# Designing a minibinder for Lactococcus Spx

Sequence of the target, the regulatory protein Spx: MIKLYTAAANSSSQKVRKWLMDHHLEFQEINLTKDTLTKEEVLAIFSLTEEGSDDIITRRGKAIQNLKEDFYSLTIQELIQAIVDNPLLLRQPLIIDSSHLQVGYHEEDIRKFLPREVRKVMIEDFAKKRKF

Sequence of the starting binder: SLLDRGYTIKEIYNMKNGRAIMRLKPYREWALLEKEEAEKLIKGREEGREEEVYKLVKKIILTPEEVLKVLDEDQ

Computed backbone of the complex, before any changes:
């Protein structure tokens, strides 16, 4: 199941949503201004990062500015709880599934969320057309 | 050592009781450091002894589910 984390309407979030809908992919949209996150959810997101918290914690806005002096002193329990208390600390849009994480809209990279079988068929069709 | 096995340290997080947990390559793996090990590792990194730091870590590599359990028990 793909999860799409969004907050404010912006062009990147709209592009991601449109792309998922155009490809008929099932996804759950999570509104960071309204929905609650669990500690399990937050840790799962951390586990999917390439470089840790820098991948997913916003560099801008009041949420990070309010925590800036304390950020590097937080225990991981405190950091997880801070995100649970204020999900806007997360960068948006955030797209995850069981194996992948992406921040923002990236036309080529987002294809990693296509089912493995769909990607295989597309590659085979492309190869056949190239022969001609 | 962890370095010989191809692990790299991604990020280190402090825990409430002076222990630490750190993300390792390969993806989705974590290691738990007890208080003494965490103190030595942080000091070694500040002093630029990165290679020696990898030798200090002889740790259990945890799944995300195990990490949450360890963090909950750290209360």
């Amino acid at each position: 199941m793909i999860k799409l984390y969004t907050a404010a309407a912006n062009s990147s979030s709209q592009k991601v949503r449109k792309w998922l809908m155009d490809h008929h992919l099932e996804f759950q949209e999570i509104n960071l201004t309204k929905d609650t996150l669990t500690k399990e959810e937050v840790l799962a997101i951390f586990s999917l990062t390439e470089e840790g918290s820098d991948d997913i914690i916003t560099r801008r806005g009041k949420a990070i500015q309010n925590l800036k002096e304390d950020f590097y002193s937080l225990t991981i329990q405190e950091l997880i709880q801070a995100i649970v208390d204020n999900p806007l600390l997360l960068r948006q849009p955030l797209i995850i599934d069981s194996s992948h994480l992406q921040v923002g809209y990236h036309e080529e990279d987002i294809r990693k969320f296509l089912p493995r079988e769909v990607r295989k068929v597309m590659i085979e069709d492309f190869a056949k057309k190239r022969k001609f | 050592s962890l370095l010989d096995r191809g692990y790299t340290i991604k990020e280190i997080y402090n825990m409430k009781n002076g222990r630490a947990i750190m993300r390792l390559k390969p993806y989705r793996e974590w290691a738990l450091l007890e208080k003494e090990e965490a103190e030595k590792l942080i000091k070694g990194r500040e002093e630029g002894r990165e290679e020696e730091v990898y030798k200090l870590v002889k740790k259990i590599i945890l799944t995300p589910e195990e990490v949450l359990k360890v963090l909950d028990e750290d209360q």

All structures and outcomes here are predictions from computer models, not measurements.

## 1. Asn14Ile

Binder Asn14, in the first strand, makes a backbone-to-backbone hydrogen bond with target Ile76. Does Asn14Ile bring stronger binding than the parent, the best design so far?

Result: Yes, predicted binding is stronger, and this candidate becomes the parent. The backbone bond persists. Binder Lys16 gains a backbone hydrogen bond to target Gln77, while binder Trp30 loses its bond to target Ser47. Isoleucine branches at the beta carbon, which suits strands and may steady this one.

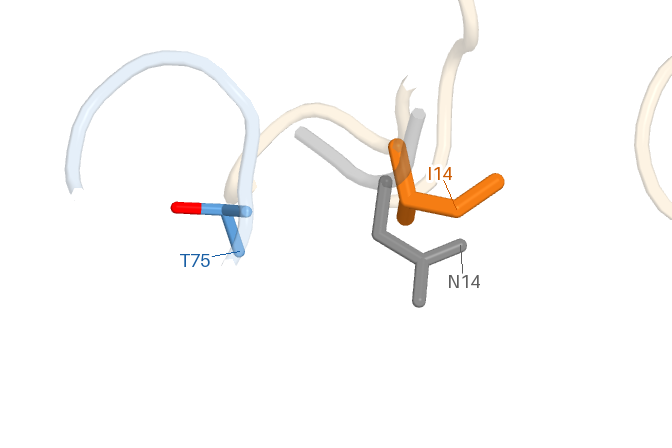
Asn14Ile near target Thr75, with the old side chain in gray, the new in orange and the target in blue. Throughout, dashed lines are the polar contacts of just the one model drawn; the text follows the consensus of the predictions, so the two can differ.

## 2. Met15Gln and Arg23Ile

Binder Met15 only grazes target Thr75, Ile76 and Gln77. Binder Arg23, in the second strand, packs against target Ser47 and hydrogen-bonds to its backbone. Is this pair of mutations favourable or unfavourable?

Result: Strongly unfavourable for predicted binding, so the parent stays. The candidate has no reliable docked position. Isoleucine cannot replace arginine's side-chain hydrogen bond, but either mutation could be responsible.

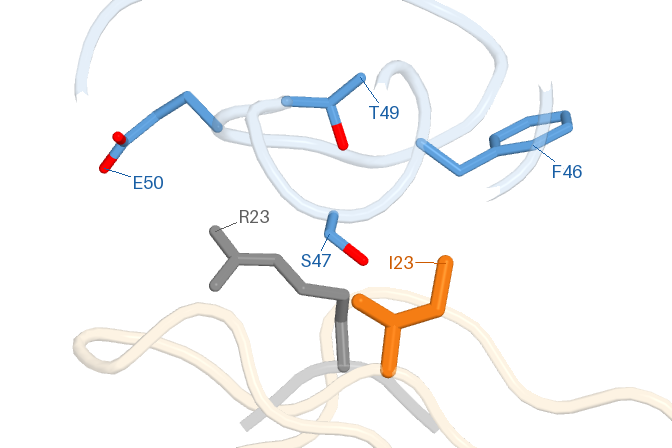
Arg23Ile beside target Phe46, Ser47, Thr49 and Glu50.

## 3. Tyr13Asn

Binder Tyr13 rests against target Phe46 and Ile76 and hydrogen-bonds to the backbone of target Ser53. Is Tyr13Asn likely to make the binder stickier?

Result: No, it is predicted to be far less sticky and is dropped. The model cannot place it with confidence. Small, polar asparagine probably neither covers the hydrophobic patch nor reaches the backbone beyond.

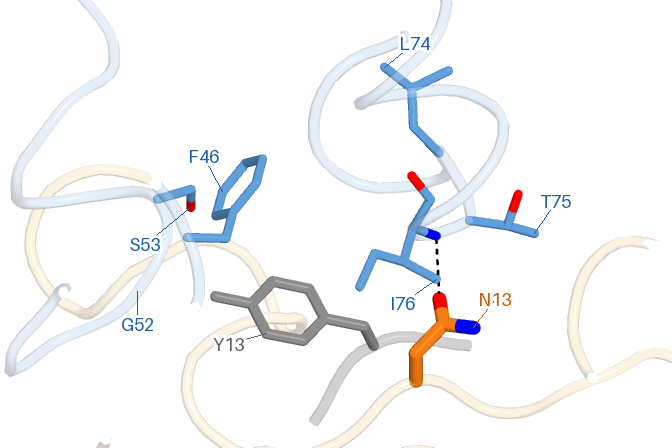
Tyr13Asn among target Phe46, Ser53 and Ile76.

## 4. Arg28Tyr and Val67Met

Binder Arg28, in a loop, brushes target Leu48 and Ser99. Binder Val67, in the third helix, packs against target Leu43. What verdict would you give Arg28Tyr with Val67Met?

Result: Unfavourable; predicted binding falls sharply and the parent stays. No dependable complex emerges. The longer methionine might crowd target Leu43, though its effect cannot be separated from the tyrosine's.

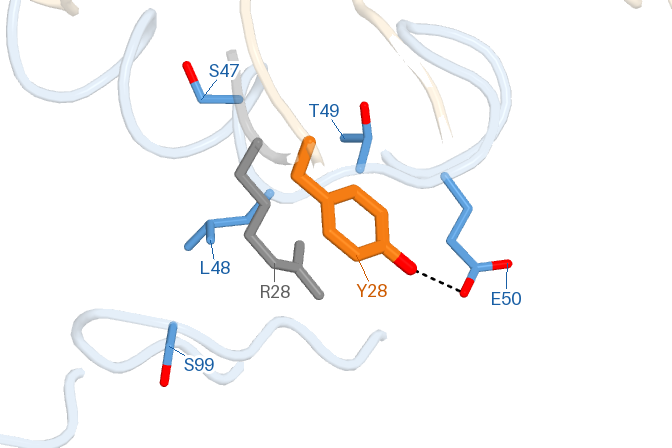
Arg28Tyr near target Ser47, Leu48 and Ser99.

## 5. Leu3Asp and Thr8Leu

Neither binder Leu3, in a loop, nor binder Thr8, in the first strand, touches the target consistently. Do Leu3Asp and Thr8Leu together strengthen binding?

Result: No, modelled binding weakens greatly and both are discarded. The docking becomes uncertain. No direct contact explains this; one or both mutations may disturb the binder's own fold.

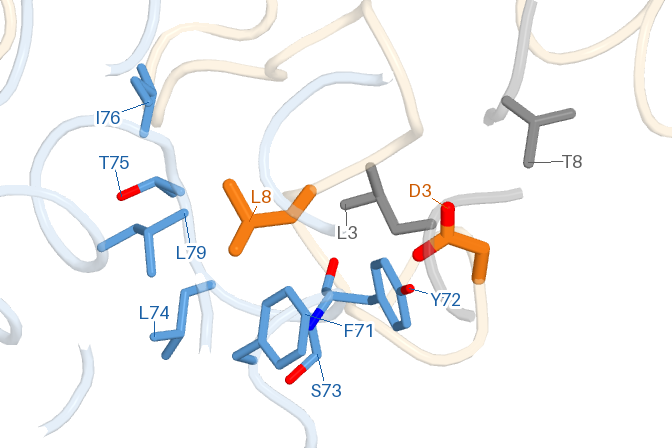
Leu3Asp and Thr8Leu laid onto the parent's pose, with target Phe71, Tyr72 and Ile76 among the residues drawn.

## 6. Thr8Ile and Pro64Glu

Binder Thr8 has no lasting target contact, and binder Pro64, early in the third helix, just reaches target Leu43. Is Thr8Ile with Pro64Glu favourable or unfavourable?

Result: Strongly favourable in the prediction, and both are carried forward. Glu64 packs against target Ser47 and hydrogen-bonds to it, while Ile8 stays off the target. Binder Trp30 regains its bond to target Ser47, and binder Lys10 packs against target Glu51. A carboxylate is a good partner for a serine hydroxyl, but Ile8 may share the credit.

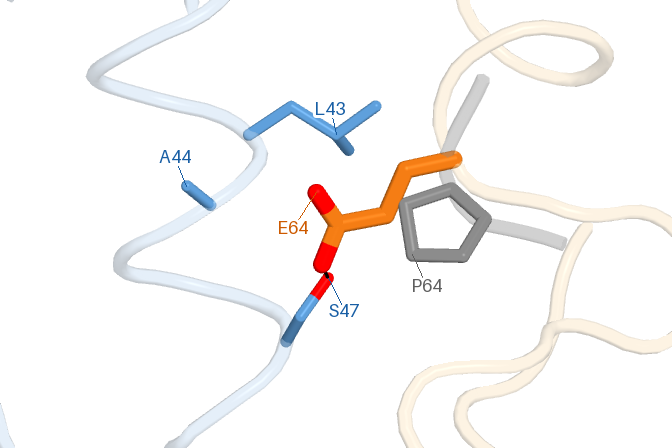
Pro64Glu beside target Leu43, Ala44 and Ser47.

## 7. Ile14Asn

Binder Ile14 pairs its backbone with that of target Ile76. Is Ile14Asn, a return to the starting residue, likely to make the binder stickier?

Result: No, it is predicted to be less sticky, so Ile14 stays. The pairing survives, but binder Lys16 loses its backbone bond to target Gln77 and binder Glu11 lifts off target Gly52. This mirrors the first candidate and suggests that isoleucine helps position its neighbours.

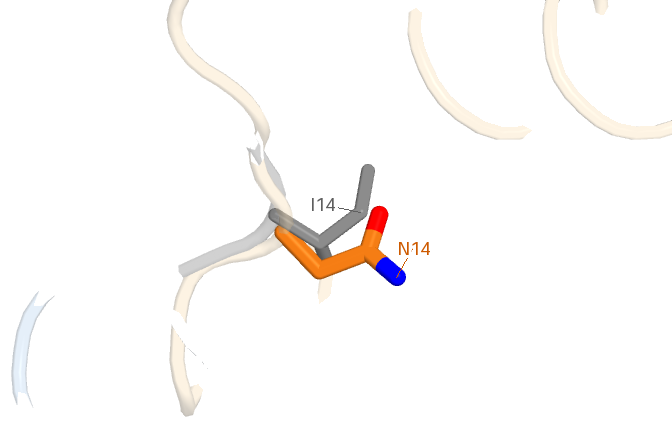
Ile14Asn, with no target residue close enough to draw.

## 8. Ile14Leu

Binder Ile14 meets target Ile76 only through its backbone. What verdict would you give its isomer, in Ile14Leu?

Result: Unfavourable; predicted binding drops steeply and Ile14 is kept. No trustworthy pose is found, so hydrophobicity alone seems insufficient. Losing the beta branch may matter, though that does not explain why asparagine is better tolerated.

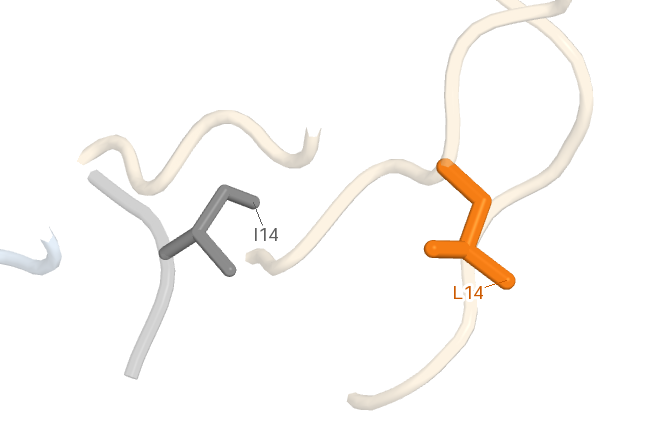
Ile14Leu laid onto the parent's pose, with no target residue near enough to show.

## 9. Arg23His

Binder Arg23 lies against target Ser47 and Leu48 and hydrogen-bonds to the Ser47 backbone. Does Arg23His bring stronger binding?

Result: No, predicted binding weakens and the parent stays. His23 keeps the contacts with target Ser47 but not Leu48. Binder Lys10 gains a salt bridge to target Glu50, and binder Lys25 a bond to the backbone of target Thr49, without making up the loss. A short, rigid ring may fit here less well than a flexible chain.

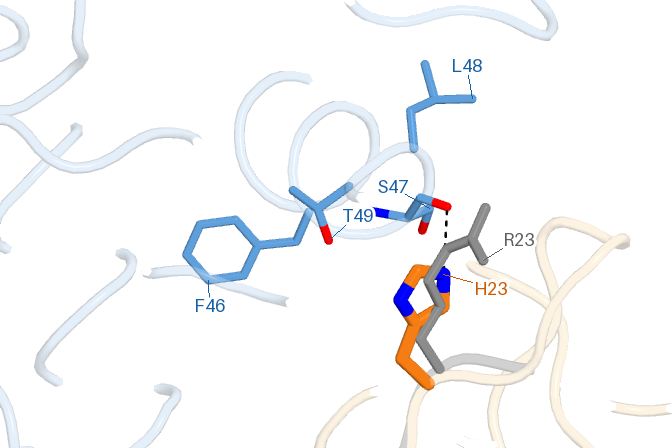
Arg23His beside target Phe46, Ser47, Leu48 and Thr49.

## 10. Asn17Asp and Arg23His

Binder Asn17 sits in a loop with no regular target contact, while binder Arg23 touches target Ser47 and Leu48. Is Asn17Asp with Arg23His favourable or unfavourable?

Result: Strongly unfavourable for modelled binding; neither is kept. His23 again holds target Ser47 without Leu48, and Asp17 stays off the target. The drop exceeds that of Arg23His alone, so Asp17 probably adds a cost that the contacts do not reveal.

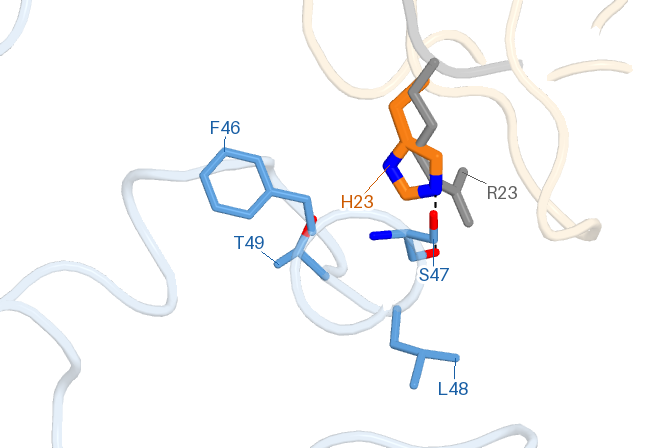
Arg23His in the double mutant, with target Phe46, Ser47, Leu48 and Thr49.

## 11. Glu64Ile

Binder Glu64 packs against target Ser47 and hydrogen-bonds to it. Is Glu64Ile likely to make the binder stickier?

Result: No, it is predicted to be much less sticky, so Glu64 remains. Ile64 packs against target Leu43 and Ala44 instead, and binder Lys25 loses its salt bridge to target Glu50. The hydrophobic contact apparently cannot replace the polar link to target Ser47.

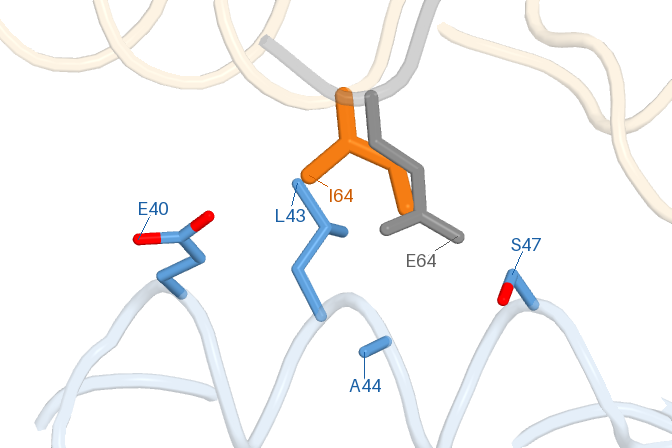
Glu64Ile beside target Glu40, Leu43, Ala44 and Ser47.

## 12. Lys10Gly

Binder Lys10, in the first strand, leans on target Glu51 and forms a salt bridge with it. What verdict would you give Lys10Gly?

Result: Favourable; predicted binding goes up, making this the new parent. Gly10 has no persistent target contact, and binder Arg28 now packs against target Ser47. The contacts do not clearly explain the gain. Exposed salt bridges often contribute little, and removing this one may let the binder settle differently.

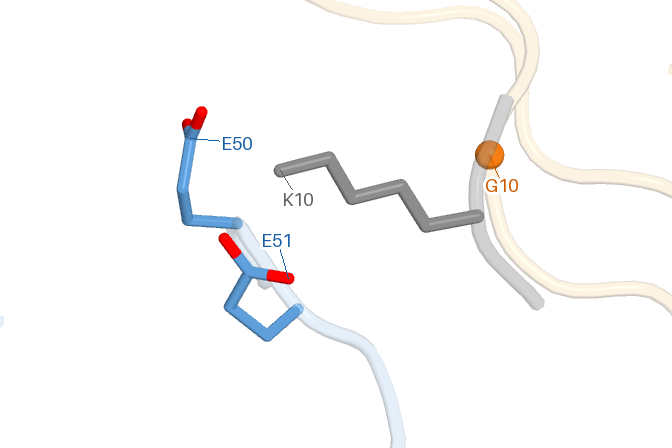
Lys10Gly near target Glu50 and Glu51.

## 13. Met15Ser

Binder Met15, in the first strand, lightly touches target Thr75, Ile76 and Gln77. Does Met15Ser strengthen binding?

Result: No, predicted binding is far weaker and Met15 stays. Ser15 skims the same residues, and binder Leu71 gains a backbone bond to target Gln77. The contacts leave the loss unexplained; methionine's bulk may support the local structure.

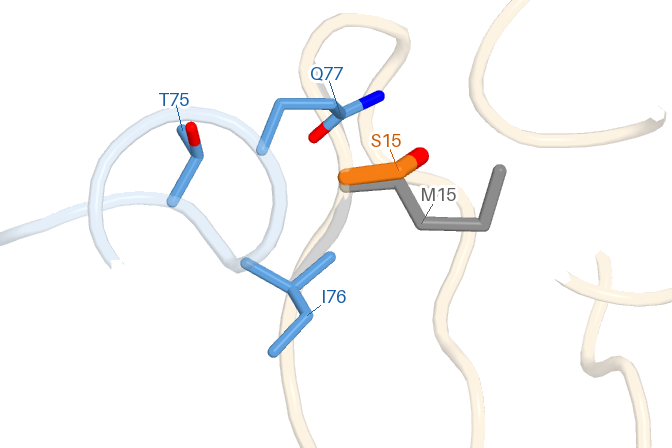
Met15Ser next to target Thr75, Ile76 and Gln77.

## 14. Arg23Trp

Binder Arg23 now hydrogen-bonds to the backbones of target Ser47 and Thr49 and packs against Ser47. Is Arg23Trp favourable or unfavourable?

Result: Strongly unfavourable in the model, so Arg23 stays. Trp23 holds target Ser47 but not Thr49. Despite new contacts elsewhere, binder Tyr13 loses its bond to target Ser53, binder Ile21 leaves target Ile76, and binder Arg28 leaves target Ser47. The bulky ring probably shifts the surrounding interface.

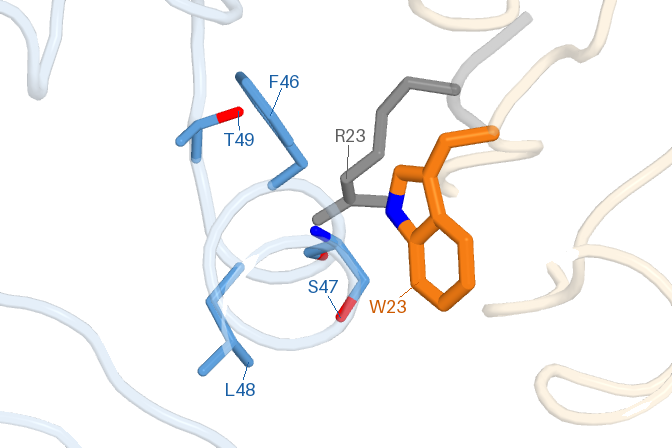
Arg23Trp against target Phe46, Ser47, Leu48 and Thr49.

## 15. Leu71Arg

Binder Leu71, in the third helix, packs against target Ile76 and Gln77. Is Leu71Arg likely to make the binder stickier?

Result: No, it is predicted to be far less sticky and is set aside. Its position on the target becomes uncertain. Burying a charge against hydrophobic target Ile76 is probably costly.

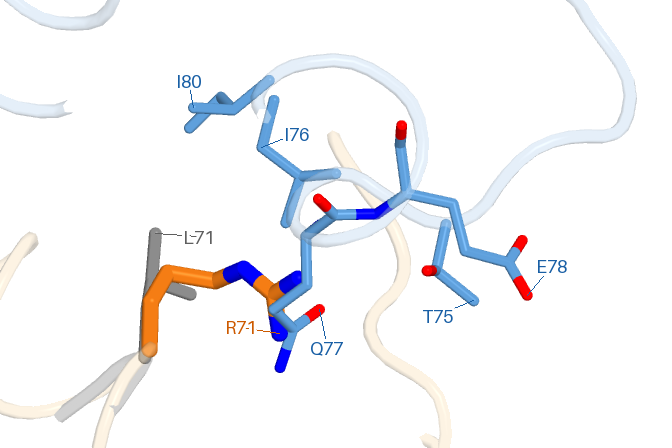
Leu71Arg laid onto the parent's pose, near target Ile76, Gln77 and Ile80.

## 16. Ile14Thr and Met15Ser

Binder Ile14 pairs with the backbone of target Ile76, and binder Met15 grazes target Thr75 through Gln77. What verdict would you give Ile14Thr with Met15Ser?

Result: Unfavourable; predicted binding goes down and the parent stays. Thr14 keeps the pairing. Ser15 hydrogen-bonds to target Gln77, while binder Asp74 loses its bond to that residue. The drop is milder than for Met15Ser alone, so threonine, also beta-branched, may help accommodate the serine.

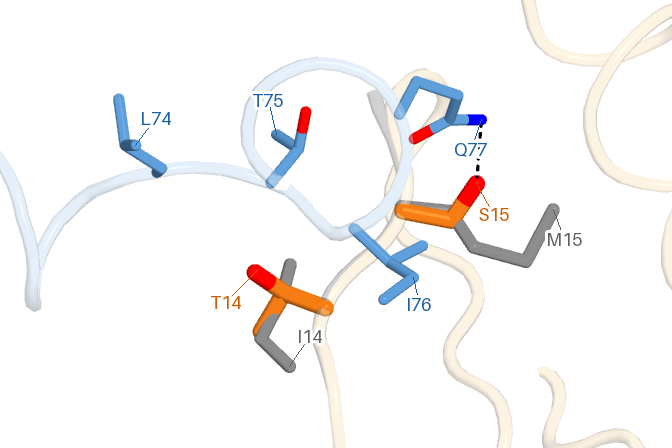
Ile14Thr and Met15Ser beside target Leu74, Thr75, Ile76 and Gln77.

## 17. Glu64Gly and Leu71Gln

Binder Glu64 touches target Leu43 and hydrogen-bonds to target Ser47, while binder Leu71 rests on target Ile76 and Gln77. Do Glu64Gly and Leu71Gln together strengthen binding?

Result: No, modelled binding weakens greatly and both are dropped. No convincing docking remains. Glycine removes a hydrogen-bonding side chain and glutamine makes a hydrophobic contact polar; either could account for the loss.

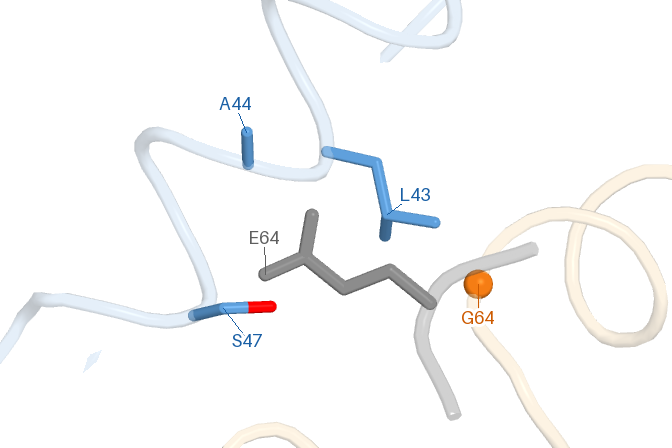
Glu64Gly beside target Leu43, Ala44 and Ser47.

## 18. Leu68Ile

Binder Leu68, in the third helix, packs against target Lys39, Glu40 and Leu43. Is Leu68Ile favourable or unfavourable?

Result: Neither; predicted binding is about the same, so the parent stays. Ile68 covers the same residues, suggesting that this site accepts either shape. Elsewhere, binder Asp72 gains a salt bridge to target Lys39 and binder Arg23 adds hydrogen bonds, while binder Lys25 lets go of target Glu50.

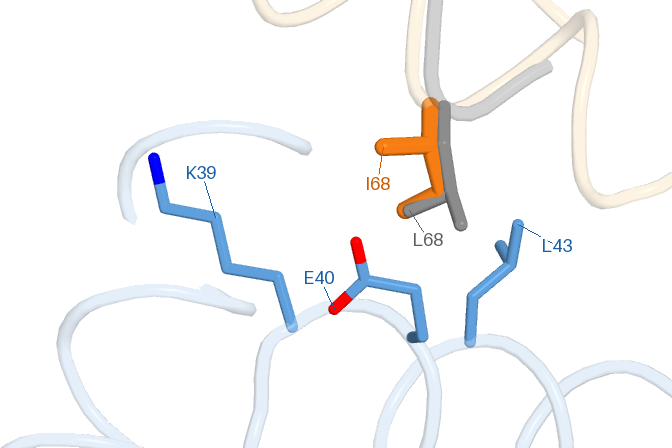
Leu68Ile against target Lys39, Glu40 and Leu43.

## 19. Arg23Gln and Asp74His

Binder Arg23 bonds to the backbones of target Ser47 and Thr49, and binder Asp74, in a loop, hydrogen-bonds to target Gln77. Is Arg23Gln with Asp74His likely to make the binder stickier?

Result: No, predicted binding is essentially unchanged and the parent is retained. Gln23 keeps both backbone bonds and also bonds to the side chain of target Thr49. His74 has no lasting target contact, and binder Leu71 slips off target Ile76. Hydrogen bonding may matter more than charge at position 23, although the two mutations could be offsetting each other.

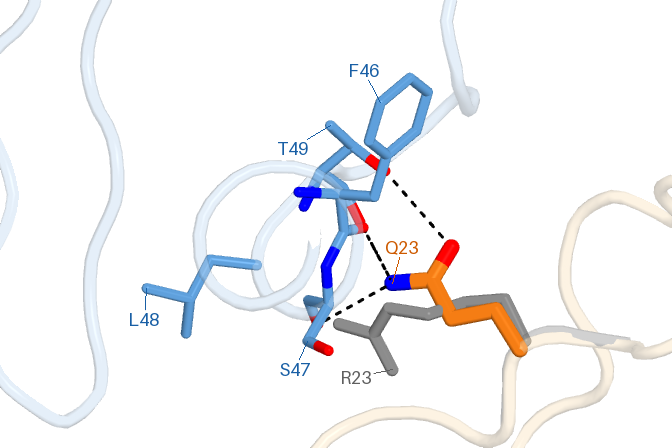
Arg23Gln beside target Phe46, Ser47, Leu48 and Thr49.

## The best design

Candidate 12 is the best overall, carrying Thr8Ile, Lys10Gly, Asn14Ile and Pro64Glu. It is predicted to bind far better than the starting design, with a confidently modelled interface.

Final sequence: SLLDRGYIIGEIYIMKNGRAIMRLKPYREWALLEKEEAEKLIKGREEGREEEVYKLVKKIILTEEEVLKVLDEDQ

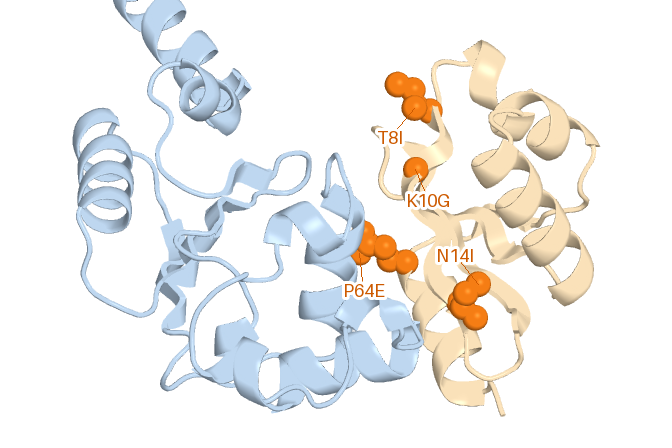
The final complex, with the target in pale blue, the binder in pale orange and the side chains changed from the start as orange spheres.

## What this target wants from a binder

The predictions favour hydrophobic cover for target Leu43, Phe46 and Ile76. Binder Tyr13, Ile21 and Leu71 surround target Ile76, while binder Trp30, Val67 and Leu68 meet target Leu43. Position 13 appears to need a large ring and position 71 a nonpolar side chain, whereas position 68 accepts leucine or isoleucine. Ile21 and Trp30 are never varied, so their roles rest on contacts alone.

Around target Ser47 and Thr49, the predictions favour hydrogen bonds, from glutamate at binder position 64 and a flexible donor at 23, arginine or possibly glutamine. The strand pairing with target Ile76 does best with isoleucine at binder position 14 and methionine at 15. At binder position 10, glycine is preferred to lysine despite the lost salt bridge.

The predictions argue against rings at binder position 23, asparagine at 13, leucine or asparagine at 14, serine at 15, isoleucine at 64 and a positive charge at 71.